The target is peptide O-xylosyltransferase.

Target sequence: MKKHAYLIIAHNNFYILERLLKLIDDDRNDIYIHIDKKVKNFDFNYFNNICRKSTVKFIKRIKVYWGGYSQVQCELNLLKAAIKNNYEYYHLLSGVDLPIKNQDYIHKFFDKNRGKEFIRFMKSGWDYNRVSKIHLLNNYCKIKNKVKYYMYIIVNKLIFKVINKGEYDHTKKFKKYKFMKGDNWFSITNDCAKFICENENNIKDMFKYAVCPDEHFMHTILYNSRFKEKLSYDTCLREIDWNRGKPYVYRIKDYELLQNSTNLFARKFDNTVDKEIIDKIYLEI

Starting binder sequence: MSEREKILEKLVKALKEFVKEFDKEMKELSKDDPDLSENDIKQMEKFLAALVAFASGEPDGGKSEYKAYMKDLNEDTKEFLEELVEELLD

The predicted pose of the binder on its target:
């Protein structure tokens, strides 16, 4: 029986990461973790040793900025590390995600759905300027510091004016591709993971200067490939609530909703918002 | 002249024009943000001056001026400028 790889990007809330690791700790799983280079005081000794059955590997750290290409590079680095071992499935999670099914259920699900690529696509329109224009700062982030916010706005505005003069459209270099958008999170096969890694240079050329390229690169590459017919389109198997937040942070009152979900994982959790839901999931699954 | 050098030259020109009209430009950008302090504005001016010094100078000619402006920036602003400079060298 082939194993699954869990690819985890984490930068905070390590109370949740601890429980995530313990919940996916299984001899059918190996775990690859990226800890954002901006994180200080991460306890690598503790986290290297909390799994009894799974192998845990930390990859080389980079600084990851929300909305920029560094997120895509982080995901590609995780995929490249994991594909060396030819896993059956590769699951991208954050450090604030949790499984909402046990590992026997999850493995049975993928055994029954072998060959499918689980990534969710957005159907309605999105801002094409995200990919058609050059965005050098690569940070479409939530900036709290006022000076930094205004400097970002000013410099980005000036760069945009200089580089994107006229009707510049970066996507015209890539006529074969229909550019797509969807959720960052995925569960994909070995063949799909290898195909994405083979396209690393093409992905960089297409998306290095895009806004939120993590929401575009997998979708665009796979939609325009032999994997088009294997995509799920409507689900990435994560329970994510965009109606009650951006996304909503789950609370104890939501436990029954999560328990009844057909999804395999849920996000988002925050132990400073509601620790009880995290503890209940950890104890019950 | 390389494409990167052409872009930097155009960016320097745009930055200098912005600095020339700094008060007017900042008023437009921040009109919904009344809490912007005088010190915040000084940080922005120093940031822009540092960026102009970096982009305009030969390494030797602009480097001392860049470092002088960097010295007066707060930590968040300094970090952002360093990230931007790294991006432009790439």
């Amino acid at each position: 029986m082939k194993k699954h790889a869990y690819l985890i990007i984490a930068h905070n809330n390590f109370y949740i990461l601890e429980r995530l690791l313990k919940l996916i700790d299984d001899d059918r799983n190996d775990i690859y973790i990226h800890i954002d280079k901006k994180v200080k005081n991460f306890d690598f000794n503790y986290f290297n040793n909390i799994c009894r059955k799974s192998t845990v590997k930390f990859i080389k750290r980079i600084k990851v900025y929300w909305g920029g290409y560094s997120q895509v590079q982080c995901e590609l680095n995780l995929l490249k590390a994991a594909i060396k071992n030819n896993y059956e499935y590769y699951h991208l999670l954050s450090g604030v995600d949790l499984p909402i099914k046990n590992q026997d259920y999850i493995h049975k699900f993928f055994d029954k759905n072998r060959g499918k690529e689980f990534i969710r696509f957005m159907k309605s329109g999105w801002d094409y300027n995200r990919v058609s224009k050059i965005h050098l700062l690569n940070n479409y982030c939530k900036i709290k510091n006022k000076v930094k916010y205004y400097m970002y706005i000013i410099v980005n505005k000036l760069i945009f004016k200089v580089i994107n003069k006229g009707e510049y459209d970066h996507t015209k270099k890539f006529k074969k591709y229909k550019f797509m958008k969807g959720d960052n999170w995925f569960s994909i096969t070995n063949d799909c993971a290898k195909f994405i890694c083979e396209n690393e240079n093409n992905i960089k050329d297409m998306f290095k200067y895009a806004v939120c390229p993590d929401e575009h690169f997998m979708h665009t590459i796979l939609y325009n490939s032999r994997f088009k017919e294997k995509l799920s389109y409507d689900t990435c198997l994560r329970e994510i609530d965009w109606n009650r937040g951006k996304p909503y942070v789950y609370r104890i009152k939501d436990y029954e909703l999560l328990q009844n979900s057909t999804n395999l994982f849920a996000r988002k959790f925050d132990n400073t918002v509601d620790k009880e839901i995290i503890d209940k999931i950890y104890l019950e699954i | 002249m390389s494409e990167r050098e052409k872009i930097l030259e155009k960016l320097v020109k745009a930055l200098k024009e912005f600095v020339k009209e700094f008060d007017k430009e900042m008023k437009e950008l921040s009109k919904d943000d009344p809490d912007l302090s005088e010190n915040d504005i000084k940080q922005m001016e120093k940031f822009l001056a540092a960026l102009v010094a970096f982009a305009s100078g030969e390494p030797d000619g602009g480097k001392s001026e860049y470092k002088a402006y960097m010295k007066d920036l707060n930590e968040d602003t300094k970090e952002f400028l360093e990230e931007l400079v790294e991006e432009l060298l790439d």

All structures and binding outcomes here are computed predictions, and none has been measured in an experiment.

Is the predicted effect of the binder replacements F18Y+D33S+M44I+F47M on affinity positive, negative, or null? About null, so the starting design remains the running best. Y18 adds the target's L158 to its contact with I154, and M47 keeps the target's M151. However, S33 loses the salt bridge to the target's K146 while still hydrogen bonding to Y150, and I44 only grazes the target's V147, Y150 and M151, where methionine packed. Gains and losses may cancel.

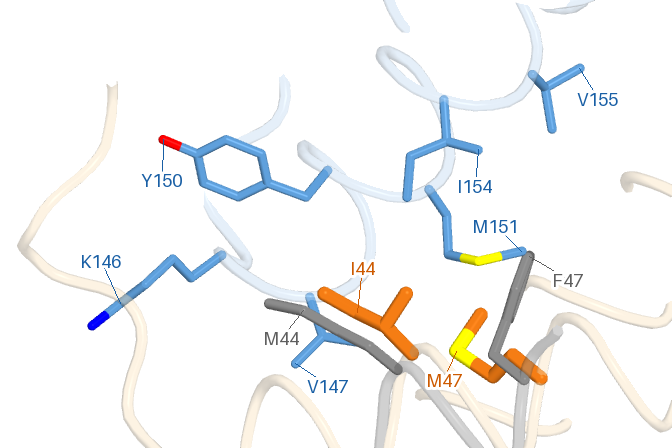
M44I and F47M near the target's V147, Y150 and M151, with old side chains gray, new ones orange and target residues blue. Dashes in these pictures mark polar contacts in a single prediction; the text counts only contacts that most of the models share.

Does F80H help or hurt predicted binding? It hurts. F80, in the binder's fourth helix, lies against the target's K148, M151 and Y152. With the smaller, more polar histidine, the binder cannot be placed reliably, perhaps because this arrangement depends on the phenyl ring's nonpolar surface.

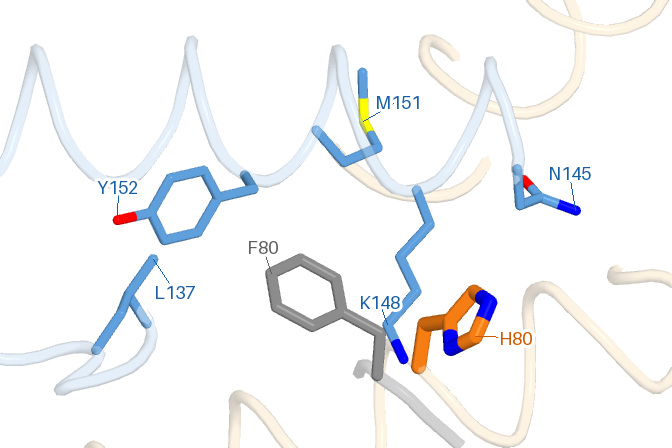
F80H, overlaid on the earlier pose, near the target's K148, M151 and Y152.

Assuming the F18L variant were built, would it beat the running best at binding the target? Probably not; it is predicted to fall short. F18, in the first helix, rests on the target's I154. Leucine is hydrophobic too, but may cover that spot less well in this setting, and the pose becomes uncertain.

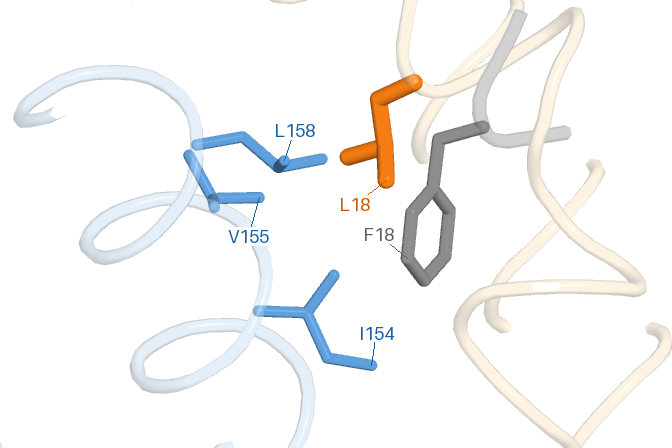
F18L beside the target's I154, V155 and L158.

Does E79K compromise recognition of the target? Yes, in the prediction it does, and no dependable pose emerges. E79, in the fourth helix, only brushes the target's K63, so little direct contact is at stake. Repulsion between the two lysines is a possible cause.

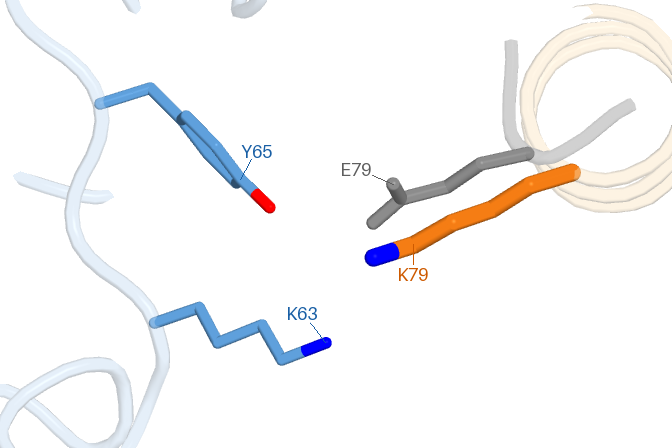
E79K near the target's K63 and Y65.

Is the L29V+D33N+T77D+F80N variant expected to bind the target worse? Yes, worse, with no trustworthy pose. This step shortens L29, which meets the target's Y150 and I154, and removes the charge that pairs D33 with the target's K146. It also puts aspartate by the target's nonpolar V147 and replaces the ring at 80. No single replacement can be blamed.

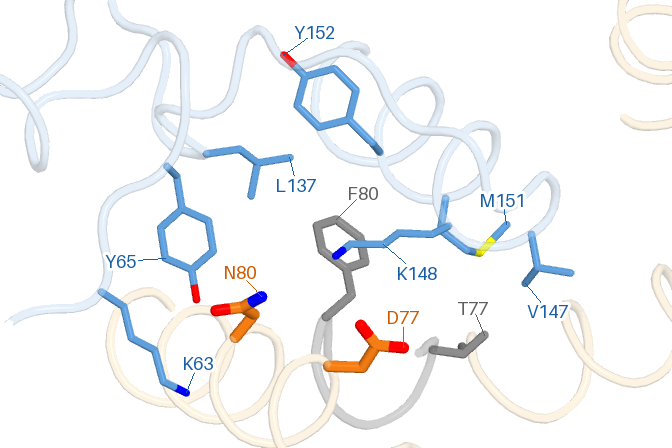
F80N and T77D, overlaid on the earlier pose, near the target's V147, K148 and M151.

Is the effect of E83K+L84R on computed affinity positive, negative, or null? Negative, and the binder's placement is uncertain. E83 has no lasting contact, but L84, its neighbor in the fourth helix, packs against the target's L137 and V155. Arginine is plausibly a poor match for those hydrophobic residues, and added positive charge may not suit this lysine-rich face.

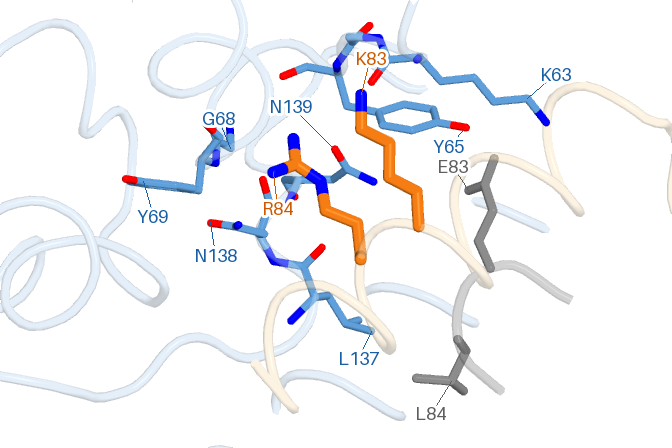
L84R and E83K, overlaid on the earlier pose, near the target's Y65, L137 and N139.

Does F47M, on its own, help or hurt? It helps predicted binding and is carried into the running best. This second-helix position touches the target's M151 before and after, so the contacts do not explain the gain. A flexible methionine may simply fit more easily than a rigid ring.

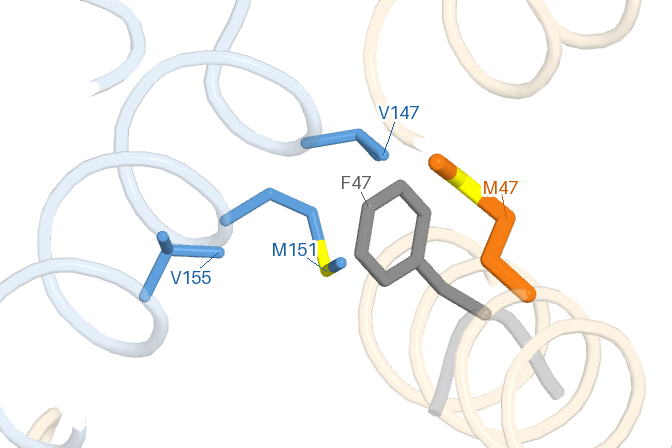
F47M beside the target's V147, M151 and V155.

If the D40A variant were built, would it outdo the running best? Probably not; it is predicted to fall far short, without a credible pose. D40, in the second helix, sits against the target's V147. That contact alone hardly explains so large a loss, though the aspartate might also stabilize its helix or complement the target's positive charge.

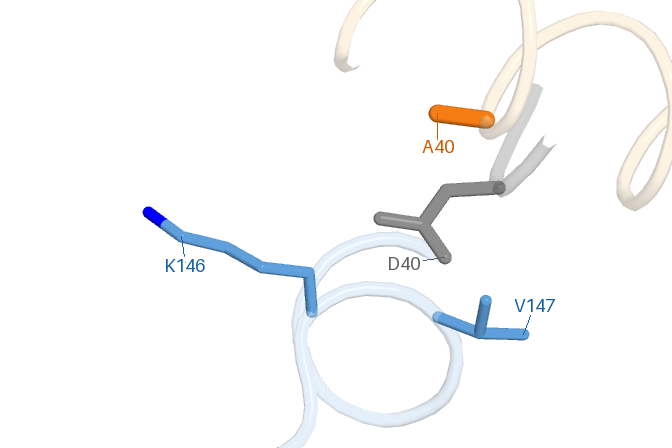
D40A, overlaid on the earlier pose, near the target's K146 and V147.

Does I7L+L36Y compromise recognition of the target? Yes, modelled recognition suffers. I7, in the first helix, packs against the target's I163, whereas L7 only skims V162 and I163. In the loop, Y36 meets the target's Y150 just as leucine did. The binder's M26 gains the target's I154, but its L11 loses I159, suggesting a looser fit early in the first helix.

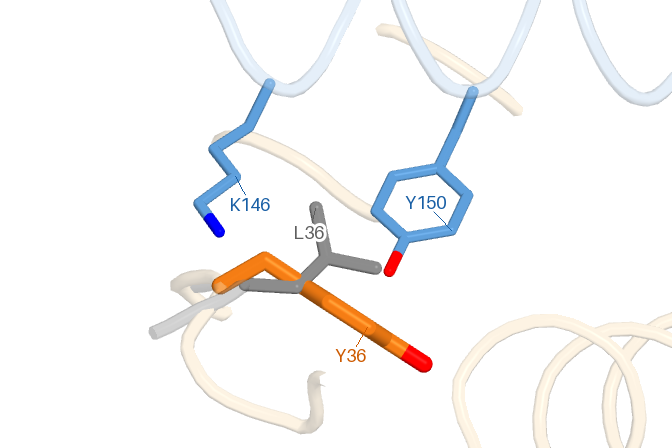
L36Y near the target's K146 and Y150.

Is E25Y+D40M+D76Q+L84Q predicted to make binding worse? Yes, far worse, and the pose is in doubt. In the running best, E25 and D76 form salt bridges with the target's K157 and K148, while D40 and L84 touch its V147 and L137. Removing three negative charges and making a hydrophobic contact polar could each contribute.

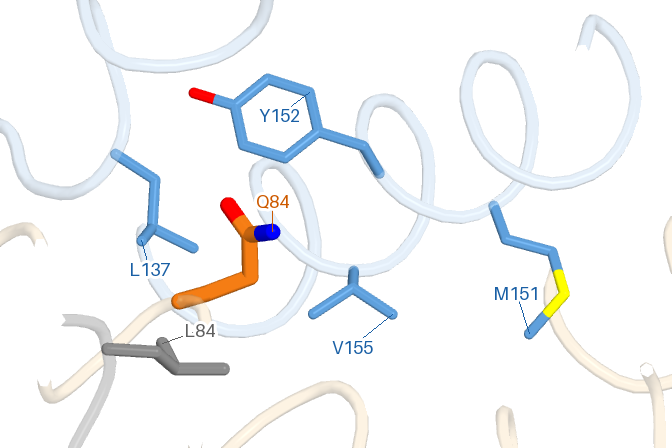
L84Q near the target's L137, M151 and V155.

Is the predicted effect of L29E on affinity positive, negative, or null? Strongly negative, with no reliable placement. L29, in the first helix, now leans on the target's I153. A carboxylate probably pays heavily for giving up water against this nonpolar surface, even with the target's K157 nearby.

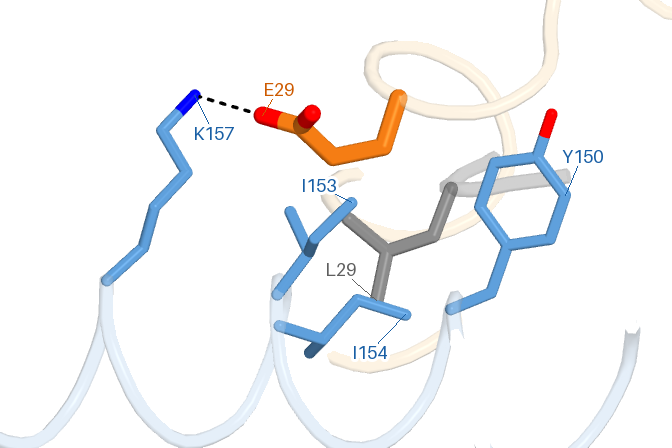
L29E among the target's Y150, I153, I154 and K157.

Does F18W+E25Q+F80D+E87M help or hurt? It hurts predicted binding badly and leaves the pose unresolved. The step adds bulk by the target's I154, removes the charge paired with its K157, and puts aspartate where F80 met its Y140, K148 and M151. Methionine also cannot reproduce E87's hydrogen bond to the target's L137 backbone. The individual costs cannot be separated.

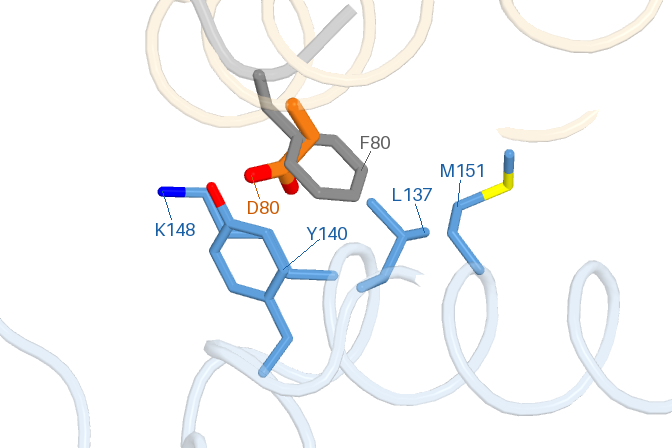
F80D, overlaid on the earlier pose, near the target's Y140, K148 and M151.

Assuming D33I+L84E were built, would it bind better than the running best? Probably not; it is predicted to be much weaker, with no convincing pose. The loop residue D33 forms a salt bridge with the target's K146 and a hydrogen bond with Y150, and isoleucine can make neither. Meanwhile, E84 brings charge to a hydrophobic contact with the target's L137.

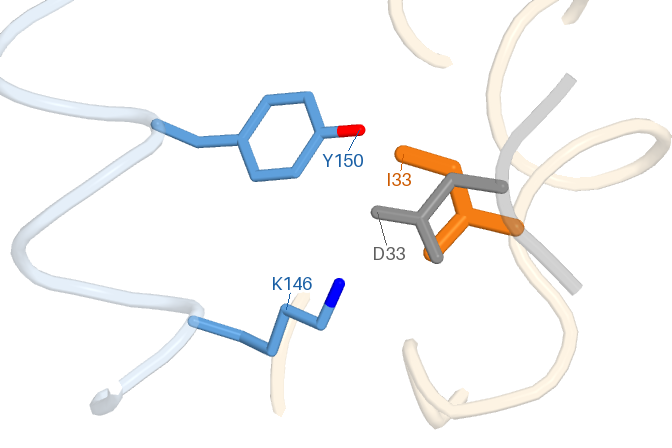
D33I, overlaid on the earlier pose, near the target's K146 and Y150.

Is recognition compromised by D33E+D90E? Yes, according to the prediction, and the pose is unclear. D33 and the terminal D90 pair with the target's K146 and K208, respectively. Both replacements keep the charge but lengthen the side chain, so geometry may matter at one or both sites.

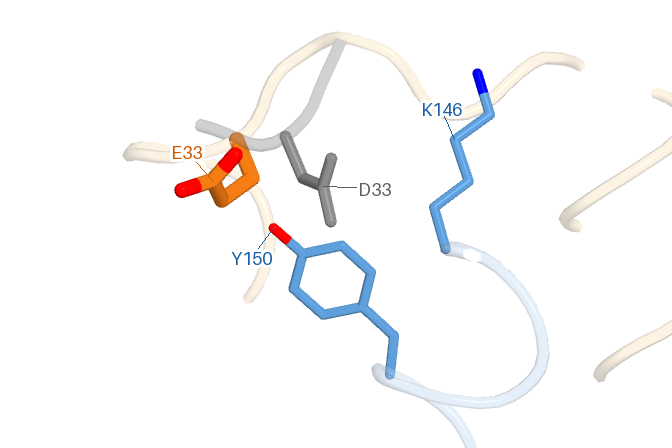
D33E beside the target's K146 and Y150.

Is the L11I+F18L+F80H+L88I variant going to bind the target worse? No, it is predicted to bind better, and it becomes the running best in a shifted pose. I11 keeps the target's I159 and trades V162 for L136 and Y209. L18 reaches the target's L158 as well as I154, while H80 retains only K148. Where L88 grazed the target's L136, I88 packs against L136 and L137, and its backbone hydrogen bonds to Y209.

Elsewhere, the binder's S2 and E3 engage the target's D205 and K173, while its I7, K10 and D76 lose earlier contacts. F18L and F80H each hurt when tried alone, so their effects appear to depend on context, perhaps the new pose.

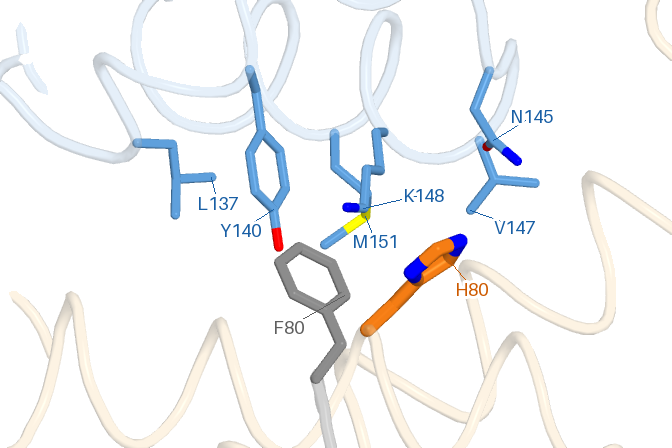
F80H near the target's Y140, K148 and M151.

Is the effect of L29V alone on predicted affinity positive, negative, or null? Positive, and it is kept. In this pose L29 touches the target's Y150 and I154, whereas V29 touches I153 and I154. The binder's E28 also gains a salt bridge to the target's K157. Unlike glutamate, valine keeps the site nonpolar, and its smaller size may let the helix settle better.

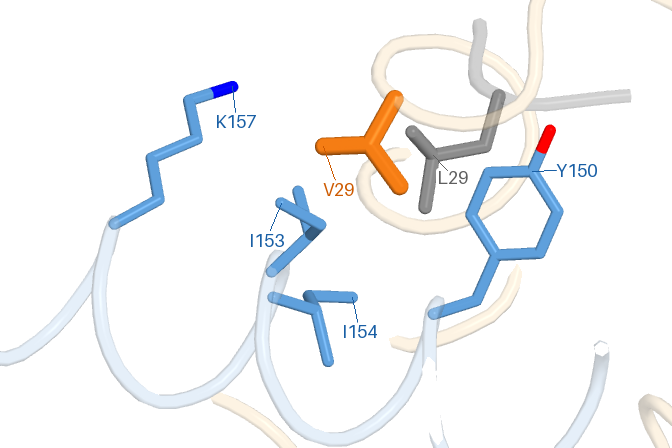
L29V among the target's Y150, I153, I154 and K157.

Does T77Y+D90N help or hurt? It helps computed binding and joins the running best. T77, in the fourth helix, has no persistent contact here, but the larger tyrosine reaches the target's V147. N90 keeps the backbone hydrogen bond that D90 made to the target's K204. The binder's E25 and E28 lose their salt bridges to target lysines. The added packing may outweigh that loss, though neither replacement is tested alone.

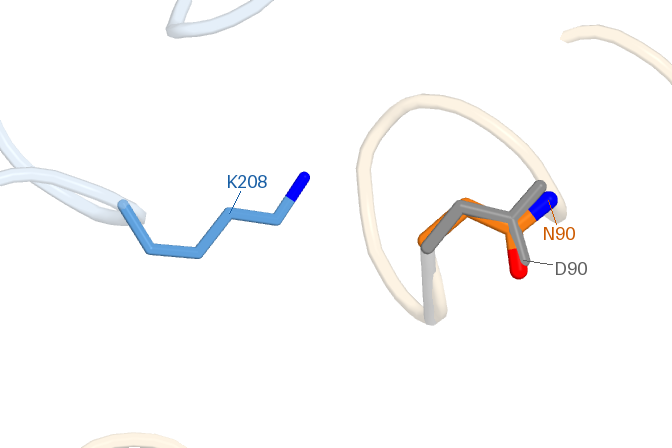
D90N near the target's K208.

The best design overall carries L11I+F18L+L29V+F47M+T77Y+F80H+L88I+D90N. It is predicted to bind far better than the start, with a confidently modelled interface.

Final binder sequence: MSEREKILEKIVKALKELVKEFDKEMKEVSKDDPDLSENDIKQMEKMLAALVAFASGEPDGGKSEYKAYMKDLNEDYKEHLEELVEEILN

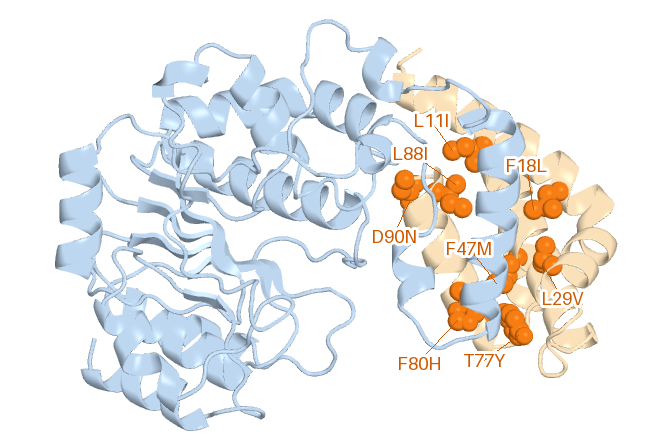
The final complex, with the target pale blue, the binder pale orange and side chains that differ from the start as orange spheres.

The predictions favor broad nonpolar coverage of the target's helical face. Binder residues L18, F22, M26, L36, M44, L48 and Y77 cover the target's stretch from V147 to L158, while I7, I11, L84 and I88 meet the patch of I134, L136, L137, I159 and Y209. Methionine at 47 and valine at 29 each improve predicted binding, although neither is a steady contact in the final model.

Around this core, the predictions favor acidic side chains facing lysines: binder D33 and D35 at the target's K146, E3 at K173, E82 at K63 and E83 at K148. They favor keeping aspartate at 40, and at 33, where it also hydrogen bonds to the target's Y150. They disfavor glutamate at 29 and lysine at 79, and every variant with a polar or charged residue at 84 fares worse, though always alongside other replacements. At 18 and 80, the preferred side chain seems to depend on the rest of the interface.